# Mutating a minibinder against a DUF4806 domain-containing protein

The target is a DUF4806 domain-containing protein from Aphidius gifuensis.

Target sequence: MIRIKLNEILLILRDNRNNLDVESHAKFEFQQCQTVRDLQILNESLLDSNDRQKQFDTKIANLGGKSLQKSVAHAMITVMTDNVGAEVTWAGLKKDTVAISKLKIGELIISGIMLNKPQASENNVQEHMKDWIRRSSQRVAAAKKRLENKNNPTNLVRD

Starting binder sequence: MEEEEEELERLYNLIFNLITSGNELSELDKFAKKLIELFKELSENVKKAILAFLEKGYNYYKRTGDEYFAERFYRVYAALKKAYDEQ

This is the structural model for those sequences.
């Protein structure tokens, strides 16, 4: 069965990690964006350097994920917090909001994902990015509720 | 079906990580040889998909001017392509 053969290959390749003296070619490091301003600053640093754009793409591609949705989610949270995701929009239809689709960061996330996901279309990646952004406020609210429950243990009993 | 797609995605990720790891060419060649041995056990469609994946990586880095990664992708691609053509 093809699935069994692929699993065996993956296990063998993983077990040869001692043949990898890991040295990252990409030296581009950045902190996860905590604010929309952080995101804009990161975006400007990428606009100024083709080398940084390639390093960013490679970083995104190396994140991987067991599905397109998981890869997109991993890429988005690597770049920005849920709070930032809740403050941005995809298209910028709201006045004075940052539009991810108009940033170099947005373009590079798409291209980086597609390097690791050869069957993914640009539209598929975009739809998963839109969905992640749309749900960011829900994830922020859920995190706040978990913190409130931790500080008030009676909320943990729901039966 | 979703599990089979997940396995292929894991293979692409592993190959991509291996090529972009920055290890020396001698270590890359060792991995290419192991990949060729495993490659021969794969179905025709999976072999073609892996070759297309490698070619896409090569073309991307060549087009964007990253000769370092372009050469590493090409090196693995050429080794697997030769093995594929000789089967």
């Amino acid at each position: 069965m093809i699935r069994i053969k692929l699993n065996e290959i993956l296990l063998i390749l993983r077990d040869n990690r001692n043949n990898l003296d890991v040295e990252s070619h990409a030296k581009f490091e950045f902190q996860q964006c905590q604010t929309v301003r952080d995101l804009q600053i990161l975006n400007e640093s990428l606009l100024d350097s083709n080398d940084r754009q390639k390093q960013f793409d490679t970083k995104i591609a190396n994140l991987g994920g067991k599905s397109l949705q998981k890869s997109v989610a991993h890429a988005m949270i690597t770049v920005m917090t849920d709070n930032v995701g809740a403050e941005v929009t995809w298209a910028g239809l709201k006045k004075d909001t940052v539009a991810i689709s108009k940033l170099k960061i947005g373009e590079l996330i798409i291209s980086g994902i597609m390097l690791n996901k050869p069957q993914a279309s640009e539209n598929n990646v975009q739809e998963h990015m839109k969905d992640w952004i749309r749900r960011s406020s829900q994830r922020v609210a859920a995190a706040k509720k978990r913190l409130e429950n931790k500080n008030n243990p009676t909320n943990l009993v729901r039966d | 079906m979703e599990e089979e797609e997940e396995e292929l995605e894991r293979l692409y990720n592993l190959i991509f990580n291996l090529i972009t790891s920055g290890n020396e060419l001698s270590e890359l060649d060792k991995f290419a040889k192991k990949l060729i041995e495993l490659f021969k056990e794969l179905s025709e469609n999976v072999k073609k998909a892996i070759l297309a994946f490698l070619e896409k990586g090569y073309n991307y880095y060549k087009r964007t001017g990253d000769e370092y990664f372009a050469e590493r992708f090409y090196r693995v691609y050429a080794a697997l392509k030769k093995a594929y053509d000789e089967q």

All structures here, and every gain or loss in binding, are computed predictions that no experiment has checked.

## Aspartate in place of Glu41

The starting design is the first template, the design against which a mutant is judged. Its Glu41, in helix 2, forms a salt bridge with the target's Lys5. With aspartate there, the mutant is level with the template by the score and is set aside. Asp41 keeps the charge but, being one carbon shorter, only grazes Lys5, so the bridge seems to contribute little.

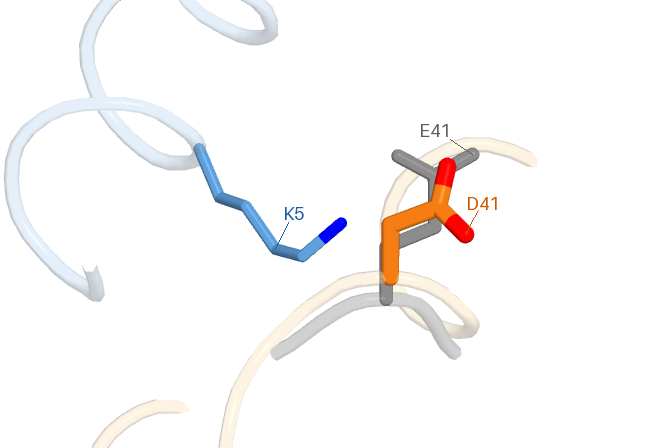
Aspartate in place of Glu41 near Lys5, with the old side chain gray, the new one orange and the target's residues blue. Here and below, any dashes link polar atoms that lie close in one sampled model; the text follows the consensus of the predictions, so the two can differ.

## Threonine in place of Phe16, glutamine in place of Glu27, arginine in place of Glu41

In the template, Phe16 of helix 1 rests against the target's Ala61, Asn62 and Leu115. In helix 2, Glu27 has no lasting contact with the target, and Glu41 pairs with its Lys5.

This mutant is far inferior by the score and is dropped. The prediction cannot place it reliably on the target. Threonine may leave the ring's space unfilled, and arginine may repel Lys5, but the mutations came together and none can be singled out.

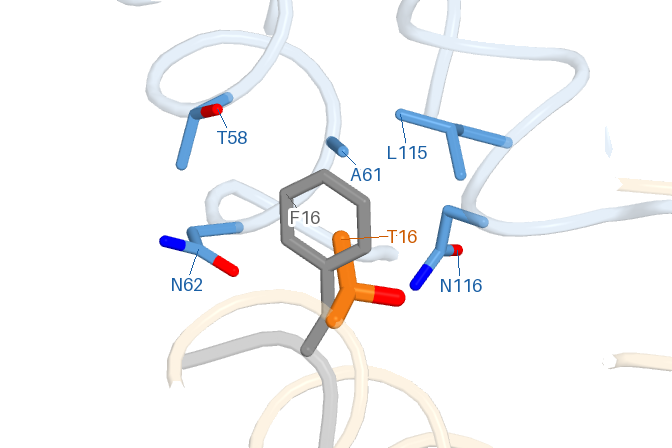
Threonine in place of Phe16, with the target's Thr58, Ala61, Asn62, Leu115 and Asn116.

## Isoleucine in place of Leu28

Leu28, in the binder's helix 2, does not consistently reach the target. The score does not separate the isoleucine mutant from the template, which stays. Ile28 is also off the interface, although the binder settles differently: its Leu11, for example, moves from the target's Leu10 to Leu6. The contacts gained and lost may simply balance.

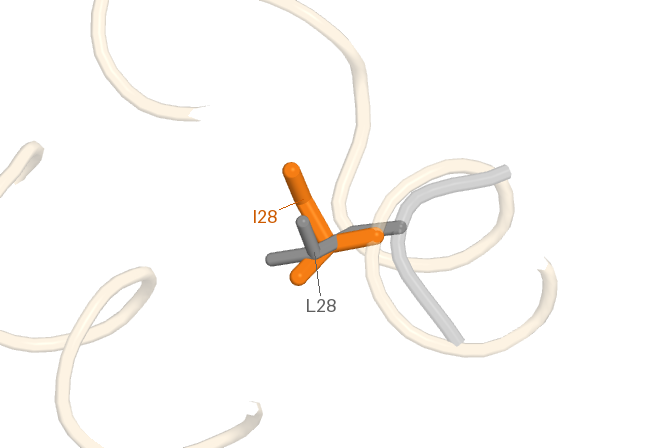
Isoleucine in place of Leu28, with the old binder laid onto the new pose and no target residue near enough to draw.

## Leucine in place of Lys34

The binder's Lys34, in helix 2, lies against the target's Asn16 and hydrogen-bonds to it. Putting leucine here leaves the standing about the same, and the template is kept. Leu34 meets the target's Ile9 instead, while contacts along helix 1 rearrange. A nonpolar contact apparently makes up for the lost polar one.

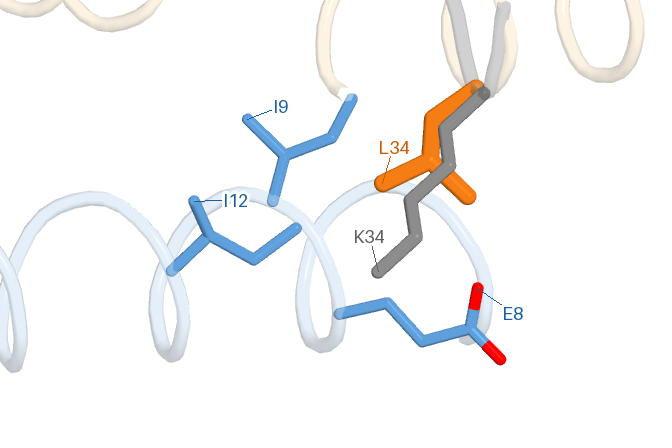
Leucine in place of Lys34 near the target's Glu8, Ile9 and Ile12, with the old binder laid onto the new pose.

## Tyrosine in place of Leu38

One turn along helix 2, the binder's Leu38 touches the target's Ile9. The tyrosine mutant proves neither superior nor inferior and is not adopted. Its ring spreads over the target's Glu8, Ile9 and Ile12, so there is room for a larger residue. The contacts do not explain why the wider coverage brings no gain.

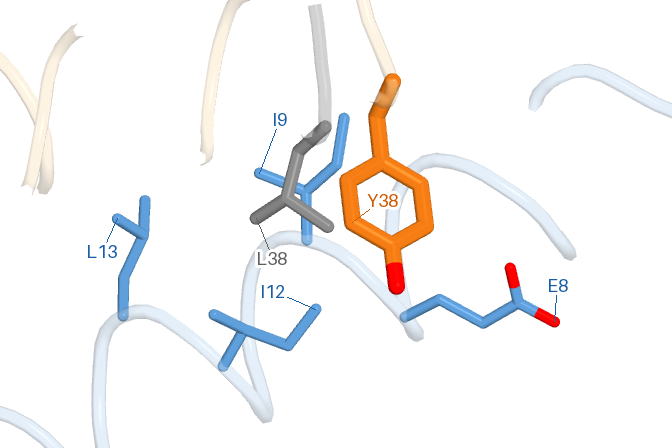
Tyrosine in place of Leu38, beside the target's Glu8, Ile9, Ile12 and Leu13.

## Arginine in place of Glu9

Glu9, in the binder's helix 1, lies along the target's Lys117 and forms a salt bridge with it. By the score, the arginine mutant is greatly inferior, so the template stands. No dependable binding arrangement emerges. The likely cause is a long, positively charged side chain brought up to a target surface that already carries Lys117 and Lys66.

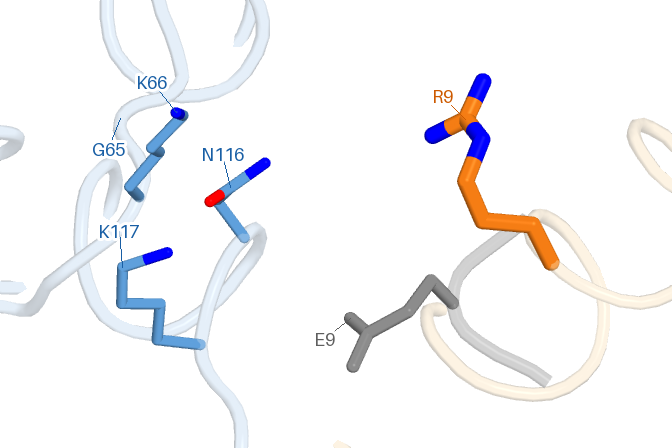
Arginine in place of Glu9, with the target's Gly65, Lys66, Asn116 and Lys117.

## Isoleucine in place of Leu14, lysine in place of Glu27, asparagine in place of Phe53

The binder's Leu14, in helix 1, touches the target's Leu10 and Leu13. Glu27 in helix 2 has no regular partner, and Phe53 in helix 3 covers the target's Asn116 and Pro118.

The mutant is superior by the score and becomes the template, with all three mutations. The binder sits somewhat differently on the target. Ile14 keeps the contact with Leu10, Lys27 brushes Asn16 and Asn19, and Asn53 stays against Pro118 while hydrogen-bonding to Gln119. The new bond or the altered seating could be helping, but the credit belongs to the set.

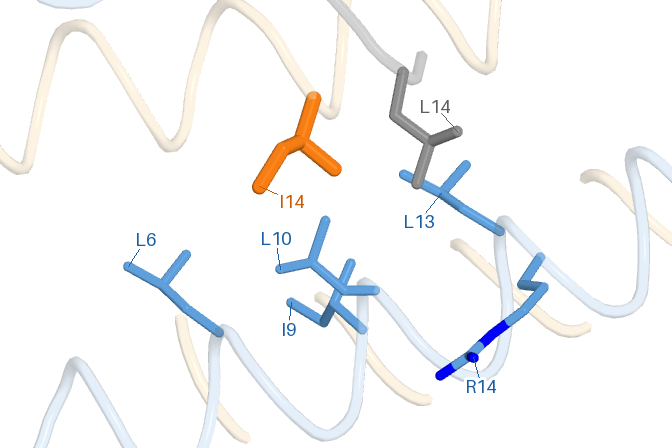
Isoleucine in place of Leu14, among the target's Leu6, Ile9, Leu10, Leu13 and Arg14.

## Tyrosine in place of Ala52

Ala52, in the binder's helix 3, makes no persistent contact with the target. Tyrosine here gives a mutant that is far superior by the score, and it takes over as the template.

Tyr52 lies against Pro118 and Gln119 in a target loop. Aromatic rings stack well on proline, and this one probably buries surface that alanine could not reach. The gain comes even though the binder's Asn53 and Lys56 lose hydrogen bonds to that loop and its Tyr12 leaves Pro118.

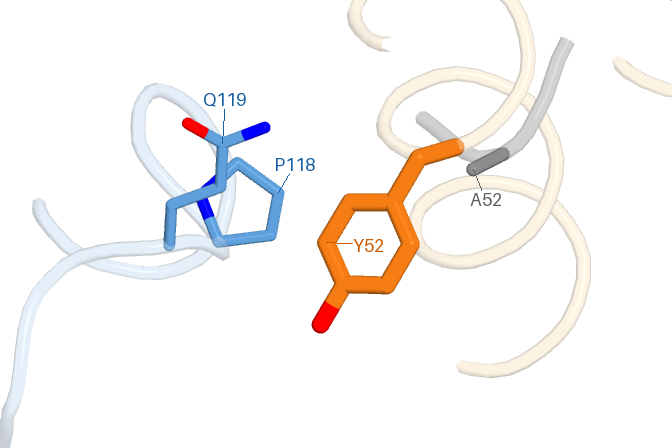
Tyrosine in place of Ala52, next to the target's Pro118 and Gln119.

## Serine in place of Met1, glutamine in place of Asn17, threonine in place of Phe69

Met1, at the binder's tip, is clear of the target. Asn17 in helix 1 touches the target's Asn62 and hydrogen-bonds to its backbone, while Phe69 in helix 4 leans on the target's His25.

The score marks this mutant as much inferior, and it is discarded. Its position on the target is too uncertain for contacts to be read. A longer amide might spoil the backbone bond, or threonine might leave His25 uncovered; this mutant cannot distinguish the possibilities.

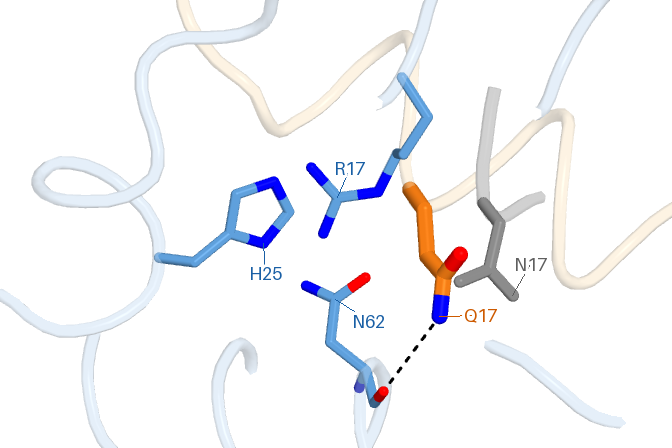
Glutamine in place of Asn17, with the target's Arg17, His25 and Asn62.

## Tyrosine in place of Lys56

The binder's Lys56, one turn from Tyr52 in helix 3, touches the target's Pro118. The tyrosine mutant comes out superior and is carried forward as the template.

Tyr56 keeps Pro118 and also reaches the target's Met114 and Leu115, and the binder's Asn53 regains its hydrogen bond to Gln119. A broad ring probably suits this nonpolar patch better than a flexible, charged chain does.

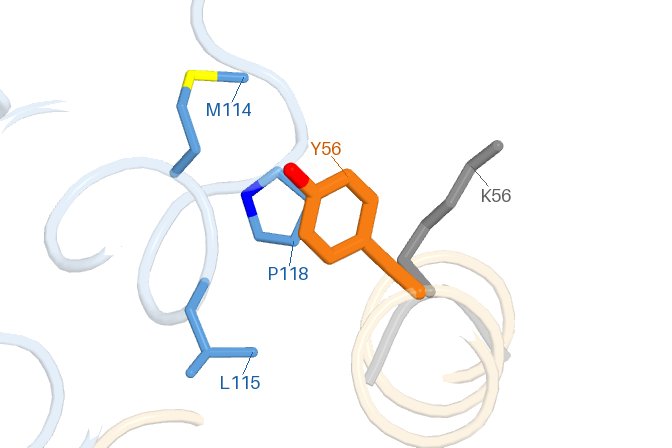
Tyrosine in place of Lys56, against the target's Met114, Leu115 and Pro118.

## Glutamine in place of Asn23

Asn23 sits in the loop between the binder's first two helices, without a stable partner on the target. With glutamine, the score is essentially unchanged, and so is the template. The longer side chain reaches the target's Asn16, but a contact at the rim of the interface seems to be worth little.

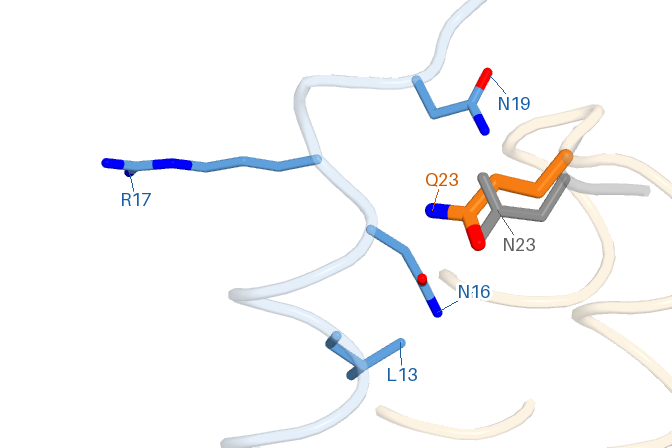
Glutamine in place of Asn23, near the target's Leu13, Asn16, Arg17 and Asn19.

## Aspartate in place of Glu41, on the current template

In this template, Glu41 both lies against the target's Lys5 and forms a salt bridge with it. The aspartate mutant ties with the template and is not kept. Asp41 gives up Lys5 and touches the target's Ile2, while the binder's Phe31 picks up Leu13. On both templates, then, the bridge appears dispensable.

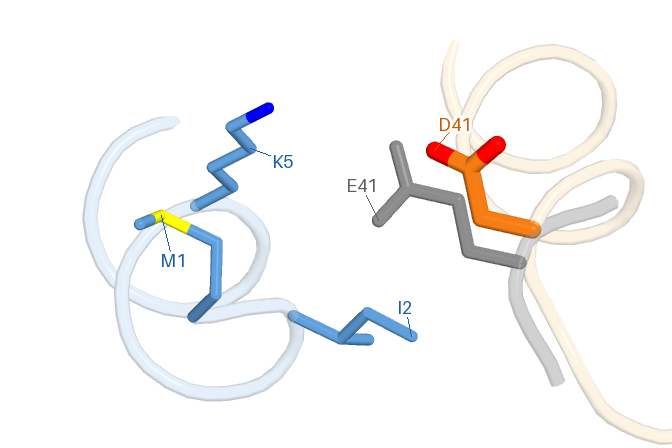
Aspartate in place of Glu41, with the target's Met1, Ile2 and Lys5.

## Aspartate in place of Glu6

Glu6, early in the binder's helix 1, touched the target's Lys66 in the starting design but no longer holds a contact. Shortening it to aspartate makes no real difference by the score, and Glu6 remains. Asp6 only skims the target's Arg3, presumably too lightly for the opposite charges to matter.

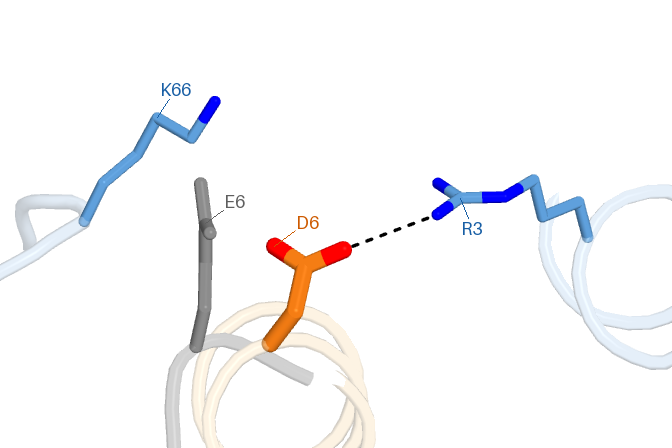
Aspartate in place of Glu6, near the target's Arg3 and Lys66.

## Glutamine in place of Glu9, isoleucine in place of Leu11, leucine in place of Lys34

The template's Glu9 touches the target's Lys66 and forms a salt bridge with Lys117. Leu11, also in helix 1, meets the target's Leu6, and Lys34 now rests on its Ile12.

The mutant is on a par with the template, which is retained. Gln9 hydrogen-bonds to Lys117, Ile11 is almost out of reach of Leu6, and Leu34 keeps Ile12. The binder's Asn53 loses its bond to Gln119. Each new residue roughly preserves an old role, though small opposing effects could be hidden.

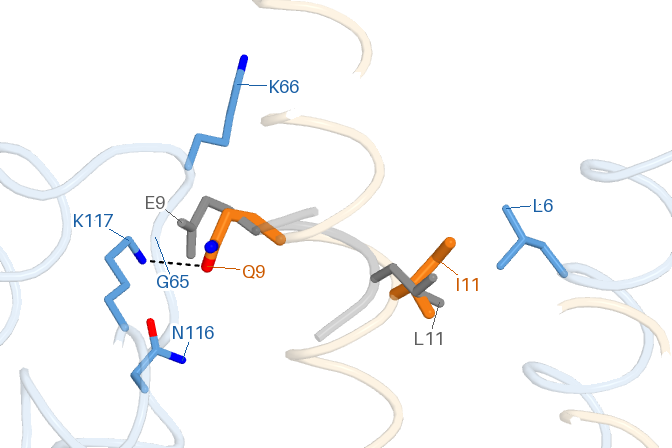
Glutamine in place of Glu9 and isoleucine in place of Leu11, with the target's Leu6, Gly65, Lys66, Asn116 and Lys117.

## Glutamine in place of Glu9

Here the only mutation is at the binder's Glu9, the partner of the target's Lys66 and Lys117. The score shows a draw, and the template keeps its glutamate. Gln9 stays against Lys117 and trades the salt bridge for a hydrogen bond. A negative charge thus seems optional, which suggests that arginine did harm through its positive charge or bulk, more than through the lost bridge.

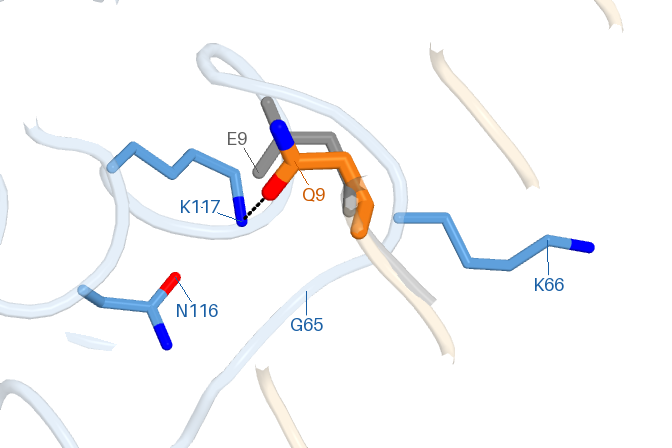
Glutamine in place of Glu9, beside the target's Gly65, Lys66, Asn116 and Lys117.

## Valine in place of Asn23

The binder's loop residue Asn23, which stands free of the target, now becomes valine. This mutant is comparable to the template by the score and is left behind. Val23 touches the target's Asn16, as glutamine did. Polar and nonpolar residues fare alike, so this position probably has little say in predicted binding.

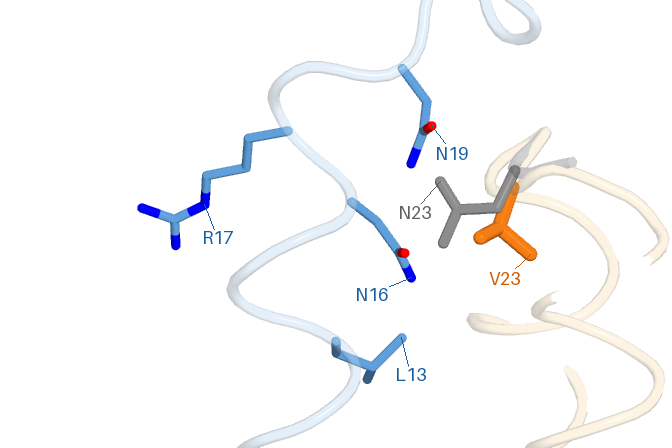
Valine in place of Asn23, near the target's Leu13, Asn16, Arg17 and Asn19.

## Isoleucine in place of Phe16

The ring of the binder's Phe16 sits against the target's Ala61, Asn62 and Leu115. With isoleucine as the sole mutation, the design is inferior by a wide margin, and Phe16 stays.

Ile16 makes only glancing contact with those residues and the target's Asn116. Being hydrophobic is apparently not enough: the site seems to need the size and flat shape of a ring. That also fits the earlier mutant with threonine here, though it carried other mutations.

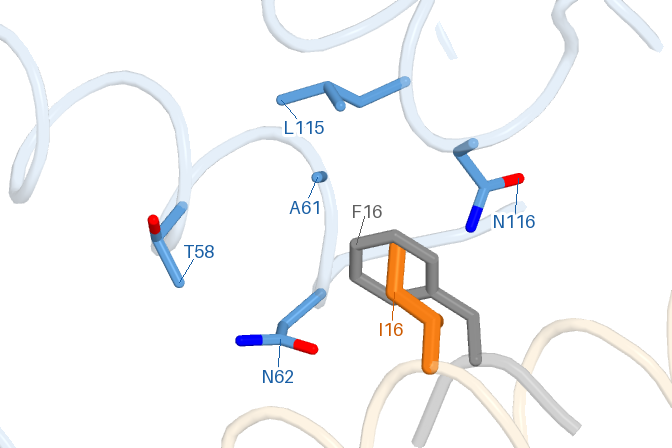
Isoleucine in place of Phe16, with the target's Thr58, Ala61, Asn62, Leu115 and Asn116.

## Serine in place of Met1, glutamine in place of Glu9, glutamate in place of Arg10

The binder's Met1 is away from the target, and its Glu9 engages Lys66 and Lys117. Its Arg10, in helix 1, sits close to the like-charged Arg3 of the target.

By the score the two designs are equivalent, so the template holds. Ser1 makes no contact, Gln9 again hydrogen-bonds to Lys117, and Glu10 forms a salt bridge with Arg3. The contacts do not explain why turning repulsion into attraction yields nothing. Since Ser1 is tolerated here, the earlier loss with it more likely came from Gln17, Thr69 or both.

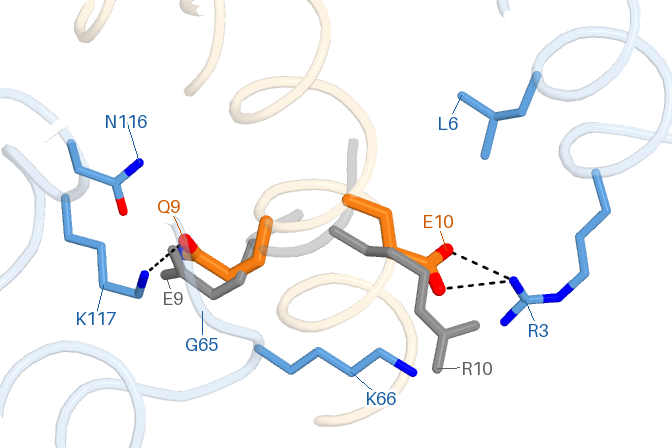
Glutamine in place of Glu9 and glutamate in place of Arg10, with the target's Arg3, Leu6, Gly65, Lys66, Asn116 and Lys117.

## The resulting design

The best design overall is the template that gained Tyr56, and it also carries Ile14, Lys27, Tyr52 and Asn53. It is far superior to the starting design by the score, and its interface is predicted with confidence.

Final binder sequence: MEEEEEELERLYNIIFNLITSGNELSKLDKFAKKLIELFKELSENVKKAILYNLEYGYNYYKRTGDEYFAERFYRVYAALKKAYDEQ

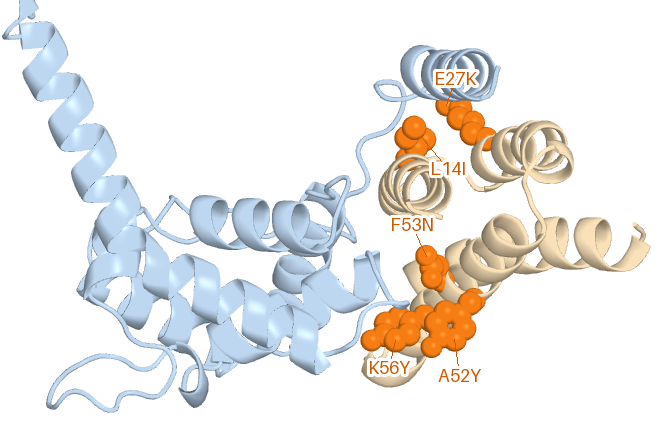
The whole final complex, with the target pale blue, the binder pale orange and the side chains that differ from the start as orange spheres.

## What this target wants from a binder

The predictions chiefly favor aromatic rings around the target's stretch from Met114 to Gln119. The binder's Tyr52 covers Pro118 and Gln119, Tyr56 covers Met114, Leu115 and Pro118, and Phe16 fills the site between Ala61, Asn62 and Leu115. Each is supported by a single mutation.

Other modelled contacts were not tested singly but seem worth keeping. The binder's Asn17 and Thr20 hydrogen-bond to the target's Asn62, Asn13 to Asn116, Tyr60 to Asp57 and Tyr61 to Thr58, while Tyr68 and Phe69 meet His25. Nonpolar residues at binder positions 11, 14, 18, 31, 38 and 42 line the target's first helix.

The predictions favor glutamate or glutamine at binder position 9, and they tolerate the single changes tried at 6, 23, 28, 34 and 38, as well as aspartate at 41. Adding rim contacts or salt bridges brings no evident gain. The choices to avoid are arginine at position 9, a smaller branched residue at 16 and, less certainly, glutamine at 17 together with threonine at 69.